The starting design was an antibody Fv that sat across helices, strands and loops of its target, a DUF1330 domain-containing protein from a Dehalococcoidia bacterium. All structures and binding effects here were predicted from computer models, not measured.

Target: MAAYVLAQGRVEDREKLNQYLAGAGATLAPHNAKVLAFTEDPEVVEGEVPNNRFVLIEFPDVEMARAWYNSDGYAAVRGLRIESTPGTLVILEGMG

Starting design, numbered sequentially along each chain: VH: QVQLVQSGAEVKKPGSSVKVSCKASGGSFRLHPSSWVRQAPGQGLEWMGSIWPLFAAINYAQKFQGRVTITADESTSTAYMELSSLRSEDTAVYYCAREEYGAFAHWGQGTLVTVSS VL: DIQMTQSPSSVSASVGDRVTITCRASQGISHSLNWYQQKPGKAPKLLIYAASYLNSGVPSRFSGSGSGTDFTLTISSLQPEDFATYYCQQGYDLTTFGQGTKVEIK

Predicted structure:
Amino acid sequence: MAAYVLAQGRVEDREKLNQYLAGAGATLAPHNAKVLAFTEDPEVVEGEVPNNRFVLIEFPDVEMARAWYNSDGYAAVRGLRIESTPGTLVILEGMG
Amino acid sequence: QVQLVQSGAEVKKPGSSVKVSCKASGGSFRLHPSSWVRQAPGQGLEWMGSIWPLFAAINYAQKFQGRVTITADESTSTAYMELSSLRSEDTAVYYCAREEYGAFAHWGQGTLVTVSS
Amino acid sequence: DIQMTQSPSSVSASVGDRVTITCRASQGISHSLNWYQQKPGKAPKLLIYAASYLNSGVPSRFSGSGSGTDFTLTISSLQPEDFATYYCQQGYDLTTFGQGTKVEIK
Repeated sequence: MAAYVLAQGRVEDREKLNQYLAGAGATLAPHNAKVLAFTEDPEVVEGEVPNNRFVLIEFPDVEMARAWYNSDGYAAVRGLRIESTPGTLVILEGMG
Repeated sequence: QVQLVQSGAEVKKPGSSVKVSCKASGGSFRLHPSSWVRQAPGQGLEWMGSIWPLFAAINYAQKFQGRVTITADESTSTAYMELSSLRSEDTAVYYCAREEYGAFAHWGQGTLVTVSS
Repeated sequence: DIQMTQSPSSVSASVGDRVTITCRASQGISHSLNWYQQKPGKAPKLLIYAASYLNSGVPSRFSGSGSGTDFTLTISSLQPEDFATYYCQQGYDLTTFGQGTKVEIK
């Protein structure tokens, strides 16, 4: 049912990340996203975590999450995230 | 529970300005857009603009561009809407709303602004 | 701006009736269409988001369908508390509301 995007990375270029942020918000509402969590200072409970930026976003379903990622609007800005904050972005299907 | 509490009713003269506040509790203020929607007596809903602190994003409906200013204070979890150059047609109930999933999931109680000469 | 046109402007119905309200967008908005209920003197209440997702706490007699330009809100069995005005709203490009549909008990 619900789908979750977990994005994580290490901030290496703050100015480029800010350029990404200026454009990214407008891509979320058309796909009915809800930001559930954000931090640049995660509490590491166990293991080694190289990433310092974590974002958790909920979508109504997997199709909406995929449509967001592949949308023209997000495609226009996602390179800024990848270049500024290398890491991963995964889609997790909820069990709901 | 998310709650949005707005400032009280106001009576204003034409040409003046009004600033309405909306204090949020029960959630992460910066993670969600705050929108302003007004409703004139007997009329429908009219979106005025929004602010999304996480992205530093502010958007205004074209009709209000140049007259409306929307701001937020993250330290107090409070959004503000200021409307200038008031006219009698601006008499309305002004609502704040929190956006979730691209929808207005939570609403304040409304603030009646009356503009009369 | 994306214009949202609702029909009908009002409907008179009896308790237990099936009520259907439509909303048409002036251009494609995918599934970015939300429905609200508003009773006199009260703030609007979100019913449906993303065209068909029922908001938490909303009775299952409410349902939404559609995509692109044509959308429908359905009340499967009208109850006395459903007497209200209903609005659609697009969130695809900024936001705009439909003009509203008043549901009256016959």

Heavy-chain W52 and F55 covered the target helix around G25 and L28, while heavy-chain R30, L31 and L54 lay against the strand carrying V35 and F38. Heavy-chain H32 and E100 met target K34, the latter through a salt bridge, and heavy-chain Y101 hydrogen-bonded to target N32, A33 and E58. The light chain touched target loops at P30, N32, P60 and D61.

For heavy-chain L31M and W52E with light-chain Y53P, the predicted binding verdict was strongly unfavorable. The old residues had touched target V35, G25, L28, P60 and D61, but the mutant could not be placed reliably. Trading two contacting rings for a charge and a proline plausibly removed too much packing surface.

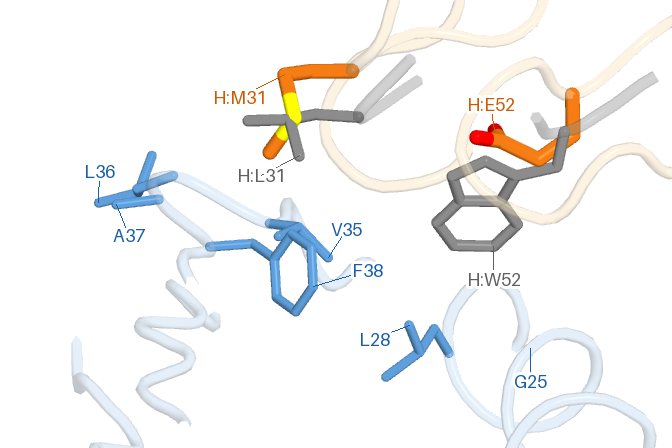
Heavy-chain L31M and W52E, with old side chains in gray, new ones in orange and target residues, including G25, L28 and V35, in blue. Throughout, dashed lines are the polar contacts of just the one model drawn; the text follows the consensus of the predictions, so the two can differ.

I'd call heavy-chain R30K and Y101F with light-chain Y49M a predicted loser for binding. Phenylalanine kept the backbone hydrogen bonds to target N32 and A33 but, lacking a hydroxyl, lost the bond to E58. That may explain the decline, although contact with target F38 and P60 also thinned at the other replaced positions.

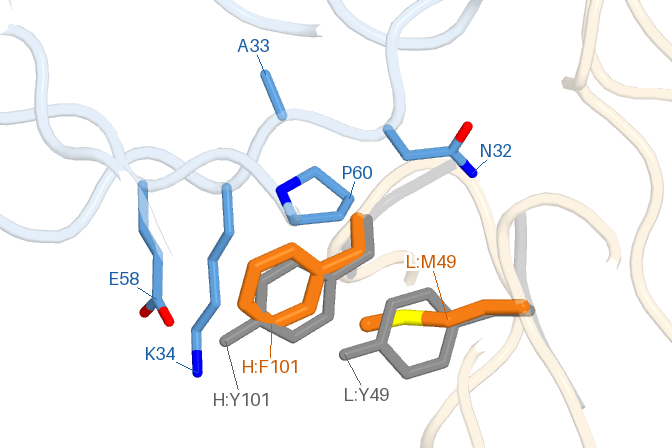
Heavy-chain Y101F and light-chain Y49M with target N32, A33, E58 and P60.

The short version for heavy-chain A57Y and Y101H with light-chain G91S: likely better binding. Tyrosine reached target A26, where alanine had made no lasting contact. Histidine, a smaller ring with polar nitrogens, preserved the hydrogen bonds to target N32, A33 and E58. The new serine only grazed the target, but light-chain H31 and A50 gained packing against target M64, and light-chain S32 bonded to the backbone of target P30. All three replacements were carried forward and shared the credit.

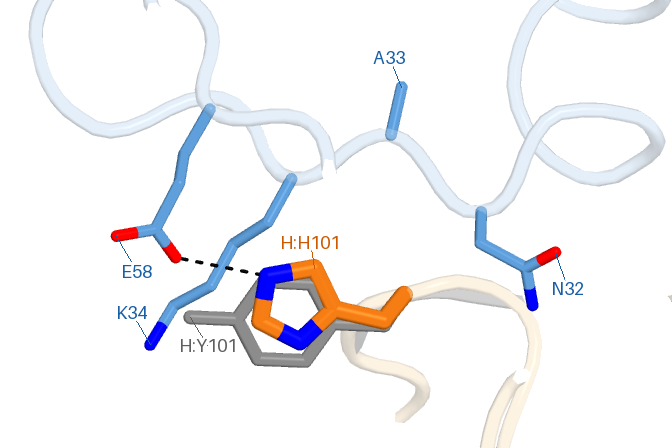
Heavy-chain Y101H with target N32, A33, K34 and E58.

Relative to the best design so far, heavy-chain R30V and H101S with light-chain A50L greatly weakened the modelled association. Serine lost histidine's hydrogen bonds, probably being too short to fill the space between target N32 and E58. Valine left target F38, and leucine met target P60 instead of M64.

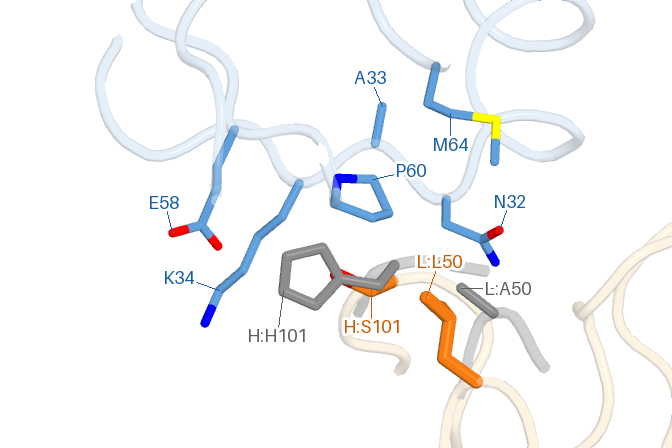
Heavy-chain H101S and light-chain A50L with target N32, E58, P60 and M64.

For light-chain S30E, S32A and N55Q, the computed verdict was favorable. Alanine rested against target P30 where serine had hydrogen-bonded to its backbone, and a methyl group may suit that nonpolar ring. Glutamate only brushed target H31 and glutamine made no lasting contact, so the source of the gain was uncertain. All three were kept.

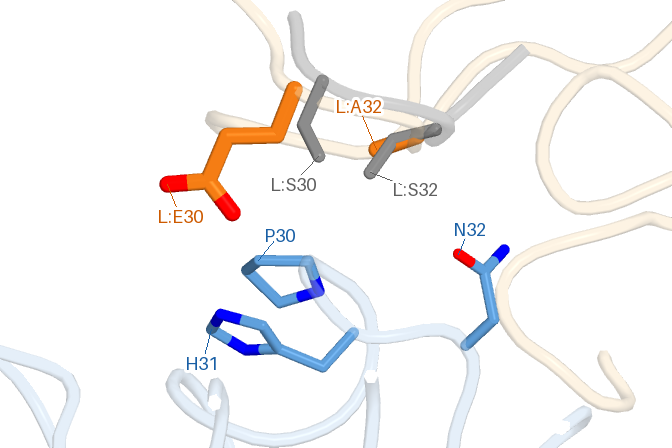
Light-chain S32A and S30E with target P30, H31 and N32.

I'd call heavy-chain H32S, Y57D and H101K a loser by a wide margin in predicted binding. Lysine kept the backbone bonds and formed a salt bridge with target E58, but neither it nor serine packed against target K34 as the histidines had. Aspartate merely skimmed the target helix. A new charge pair apparently could not make up for the missing rings.

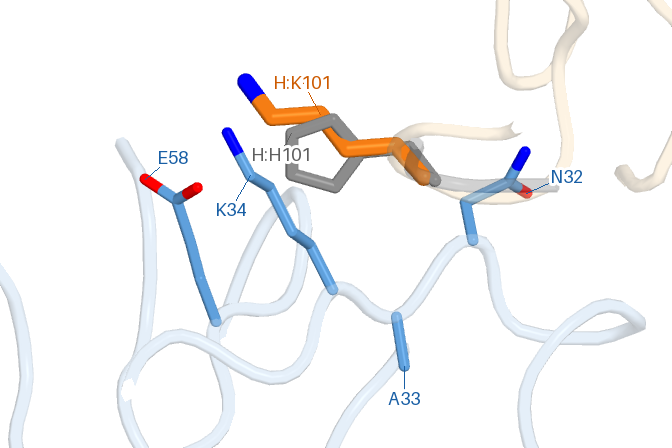
Heavy-chain H101K with target N32, A33, K34 and E58.

The short version for heavy-chain R30K and P53L with light-chain D93E: likely no change. Lysine grazed target F38 just as arginine had, and the other positions stayed off the interface. None was kept.

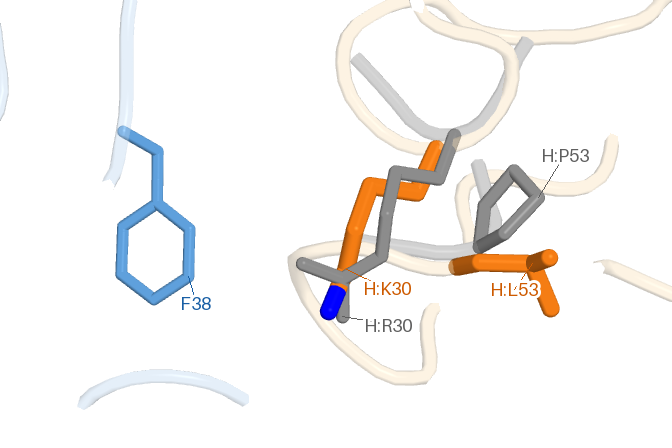
Heavy-chain R30K and P53L with target F38.

Against the best design so far, heavy-chain L54F and H101V with light-chain A50T sharply weakened the predicted association. No dependable binding arrangement emerged. Valine cannot reproduce histidine's side-chain bond to target E58, and the other, larger replacements may have fitted poorly at target V35 and N32.

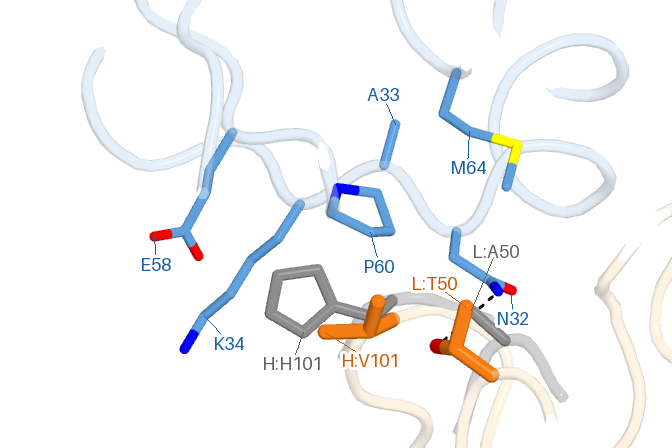
Heavy-chain H101V and light-chain A50T with target N32, E58, P60 and M64.

For heavy-chain L31E and W52Y with light-chain A50Q, the predicted verdict was strongly unfavorable. The mutant's placement was too uncertain to read contacts from. Possible costs included a charge near nonpolar target V35 and F38, and a long side chain where alanine had nestled among target N32, P60 and M64.

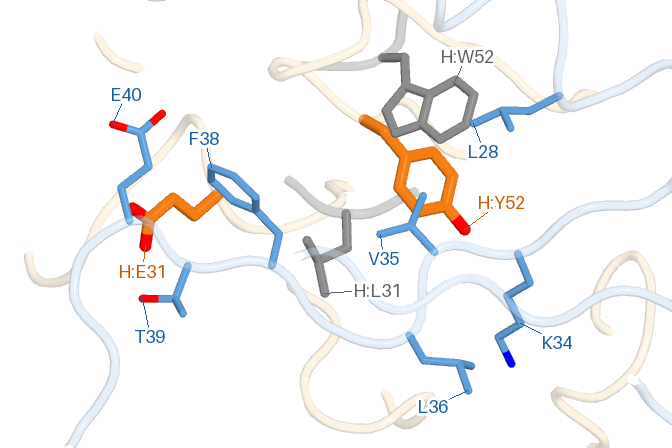
Heavy-chain W52Y and L31E with target L28, K34, V35 and F38.

I'd expect heavy-chain F55W, E100S and H101A to be a heavy loser for binding. Phenylalanine had spanned target L21, A24, G25 and L28, whereas the bulkier tryptophan held only L21. Serine gave up the salt bridge to target K34, and alanine lost the bonds to target A33 and E58. Any of these losses could have mattered.

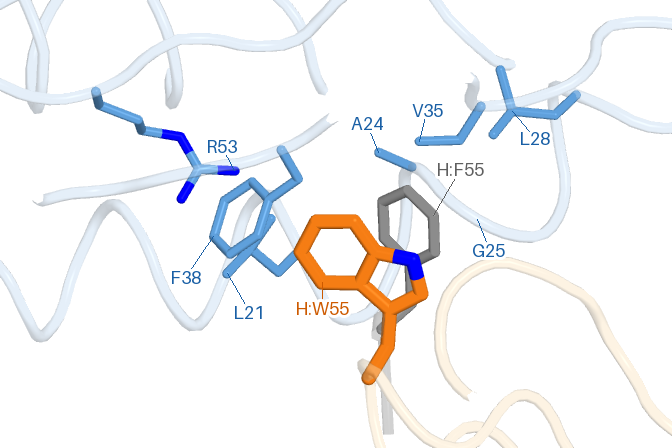
Heavy-chain F55W with target L21, A24, G25 and L28.

The short version for heavy-chain R30K and L54M with light-chain A50P: likely much worse binding. Methionine retained target V35 and F38, lysine packed more closely on F38, and proline lost target M64. These modest shifts hardly explained the drop, though proline may have strained its loop.

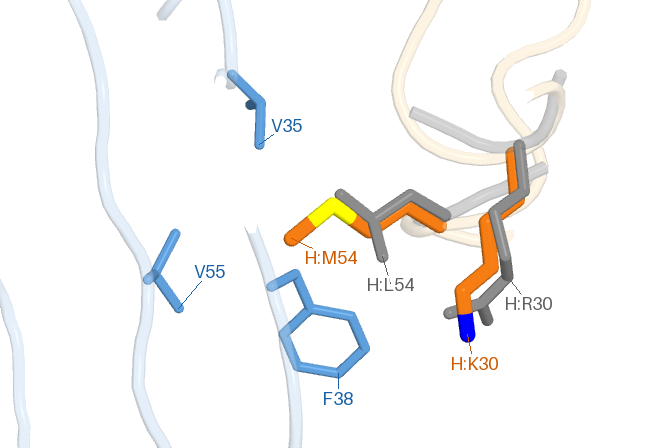
Heavy-chain L54M and R30K with target V35, F38 and V55.

Relative to the best design so far, heavy-chain W52F with light-chain L94G and T95S strengthened the modelled association. Phenylalanine kept target L28 but released G25 and V35, while heavy-chain L31 settled against target V35 and heavy-chain H101 reached target P60. The smaller ring may have let its neighbors seat better, although the light-chain replacements, both out of contact, could have helped indirectly. All three were carried forward.

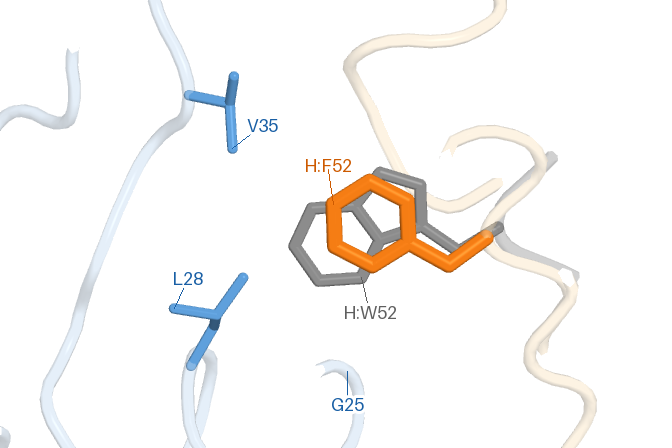
Heavy-chain W52F with target G25, L28 and V35.

For heavy-chain L54F and Y57M with light-chain Y49N, the computed verdict was very unfavorable. Methionine preserved the contacts with target G25 and A26, and asparagine grazed target N32 instead of P60. Phenylalanine held target F38 but lost V35, suggesting that leucine's branched shape fitted the strand better. Packing on target P60 and M64 also fell away elsewhere.

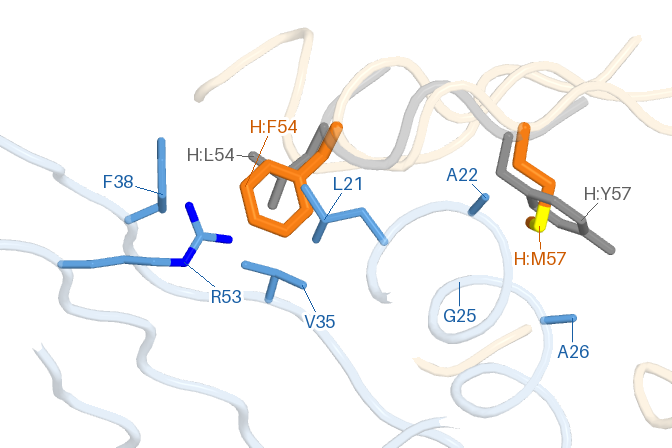
Heavy-chain Y57M and L54F with target G25, A26, V35 and F38.

I'd call heavy-chain L54N, F55L and Y57H a major loser for predicted binding. Polar asparagine let go of target V35 and F38, leucine missed target A24 and L28, and histidine only brushed the helix. Heavy-chain F52 also lost target L28, so a broad loss of nonpolar packing was the likely cause.

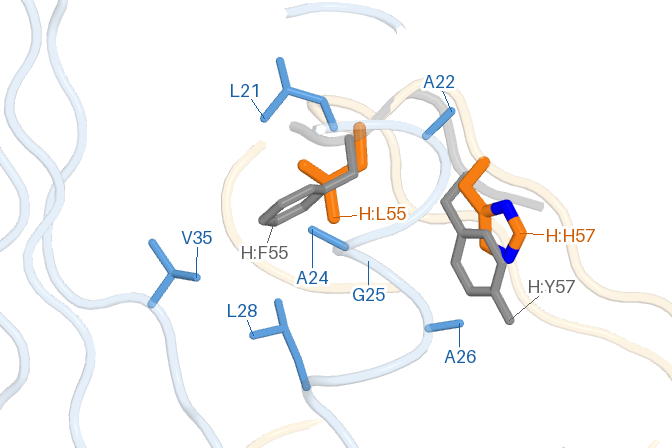
Heavy-chain F55L and Y57H with target L21, A24, G25, A26 and L28.

The short version for heavy-chain L31A and F55V with light-chain A32Y: likely far worse binding. The model gave no trustworthy placement. The smaller heavy-chain residues may have uncovered target V35 and the helix, while tyrosine may have crowded target P30.

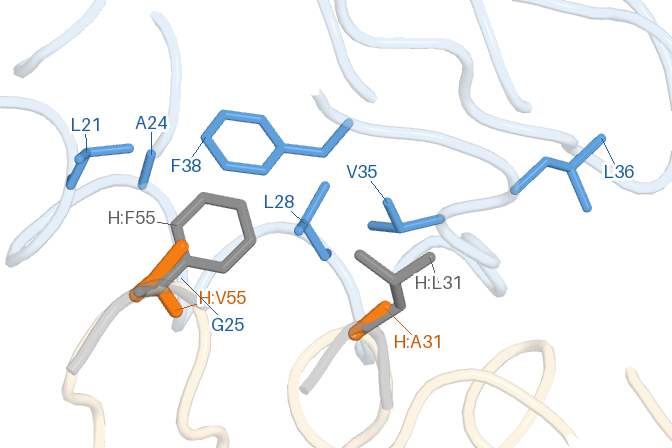
Heavy-chain F55V and L31A with target L21, G25, L28 and V35.

The best design overall combined heavy-chain W52F, A57Y and Y101H with light-chain S30E, S32A, N55Q, G91S, L94G and T95S. Its interface was modelled with confidence, and it was predicted to bind far better than the start.

Final design: VH: QVQLVQSGAEVKKPGSSVKVSCKASGGSFRLHPSSWVRQAPGQGLEWMGSIFPLFAYINYAQKFQGRVTITADESTSTAYMELSSLRSEDTAVYYCAREEHGAFAHWGQGTLVTVSS VL: DIQMTQSPSSVSASVGDRVTITCRASQGIEHALNWYQQKPGKAPKLLIYAASYLQSGVPSRFSGSGSGTDFTLTISSLQPEDFATYYCQQSYDGSTFGQGTKVEIK

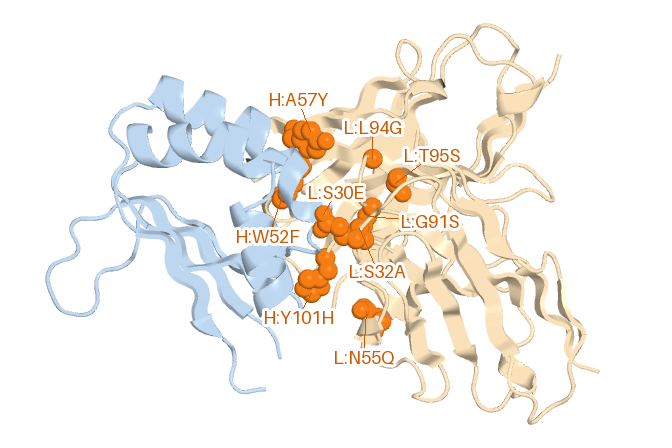
The final complex, with the target in pale blue, the binder in pale orange and side chains that differ from the start as orange spheres.

Against this target, the predictions favor well-fitted nonpolar side chains over the helix and strand: heavy-chain F52, F55 and Y57 along target L21 to L28, and heavy-chain L31 and L54 at the V35 and F38 patch. In the polar region they favor heavy-chain H32 and an acidic heavy-chain E100 beside target K34, plus a hydrogen-bonding ring at heavy-chain 101 that reaches target E58 while its backbone engages N32 and A33. At the target's loops and M64, they favor small light-chain A32 and A50, flanked by the rings of light-chain H31, Y53 and Y92.

The predictions disfavored mutants that put acidic residues on the nonpolar patch, resized heavy-chain F55, replaced heavy-chain L54, removed the polar ring at heavy-chain 101 or enlarged light-chain A50. Because replacements were always tested in groups, each single-position preference remains an inference.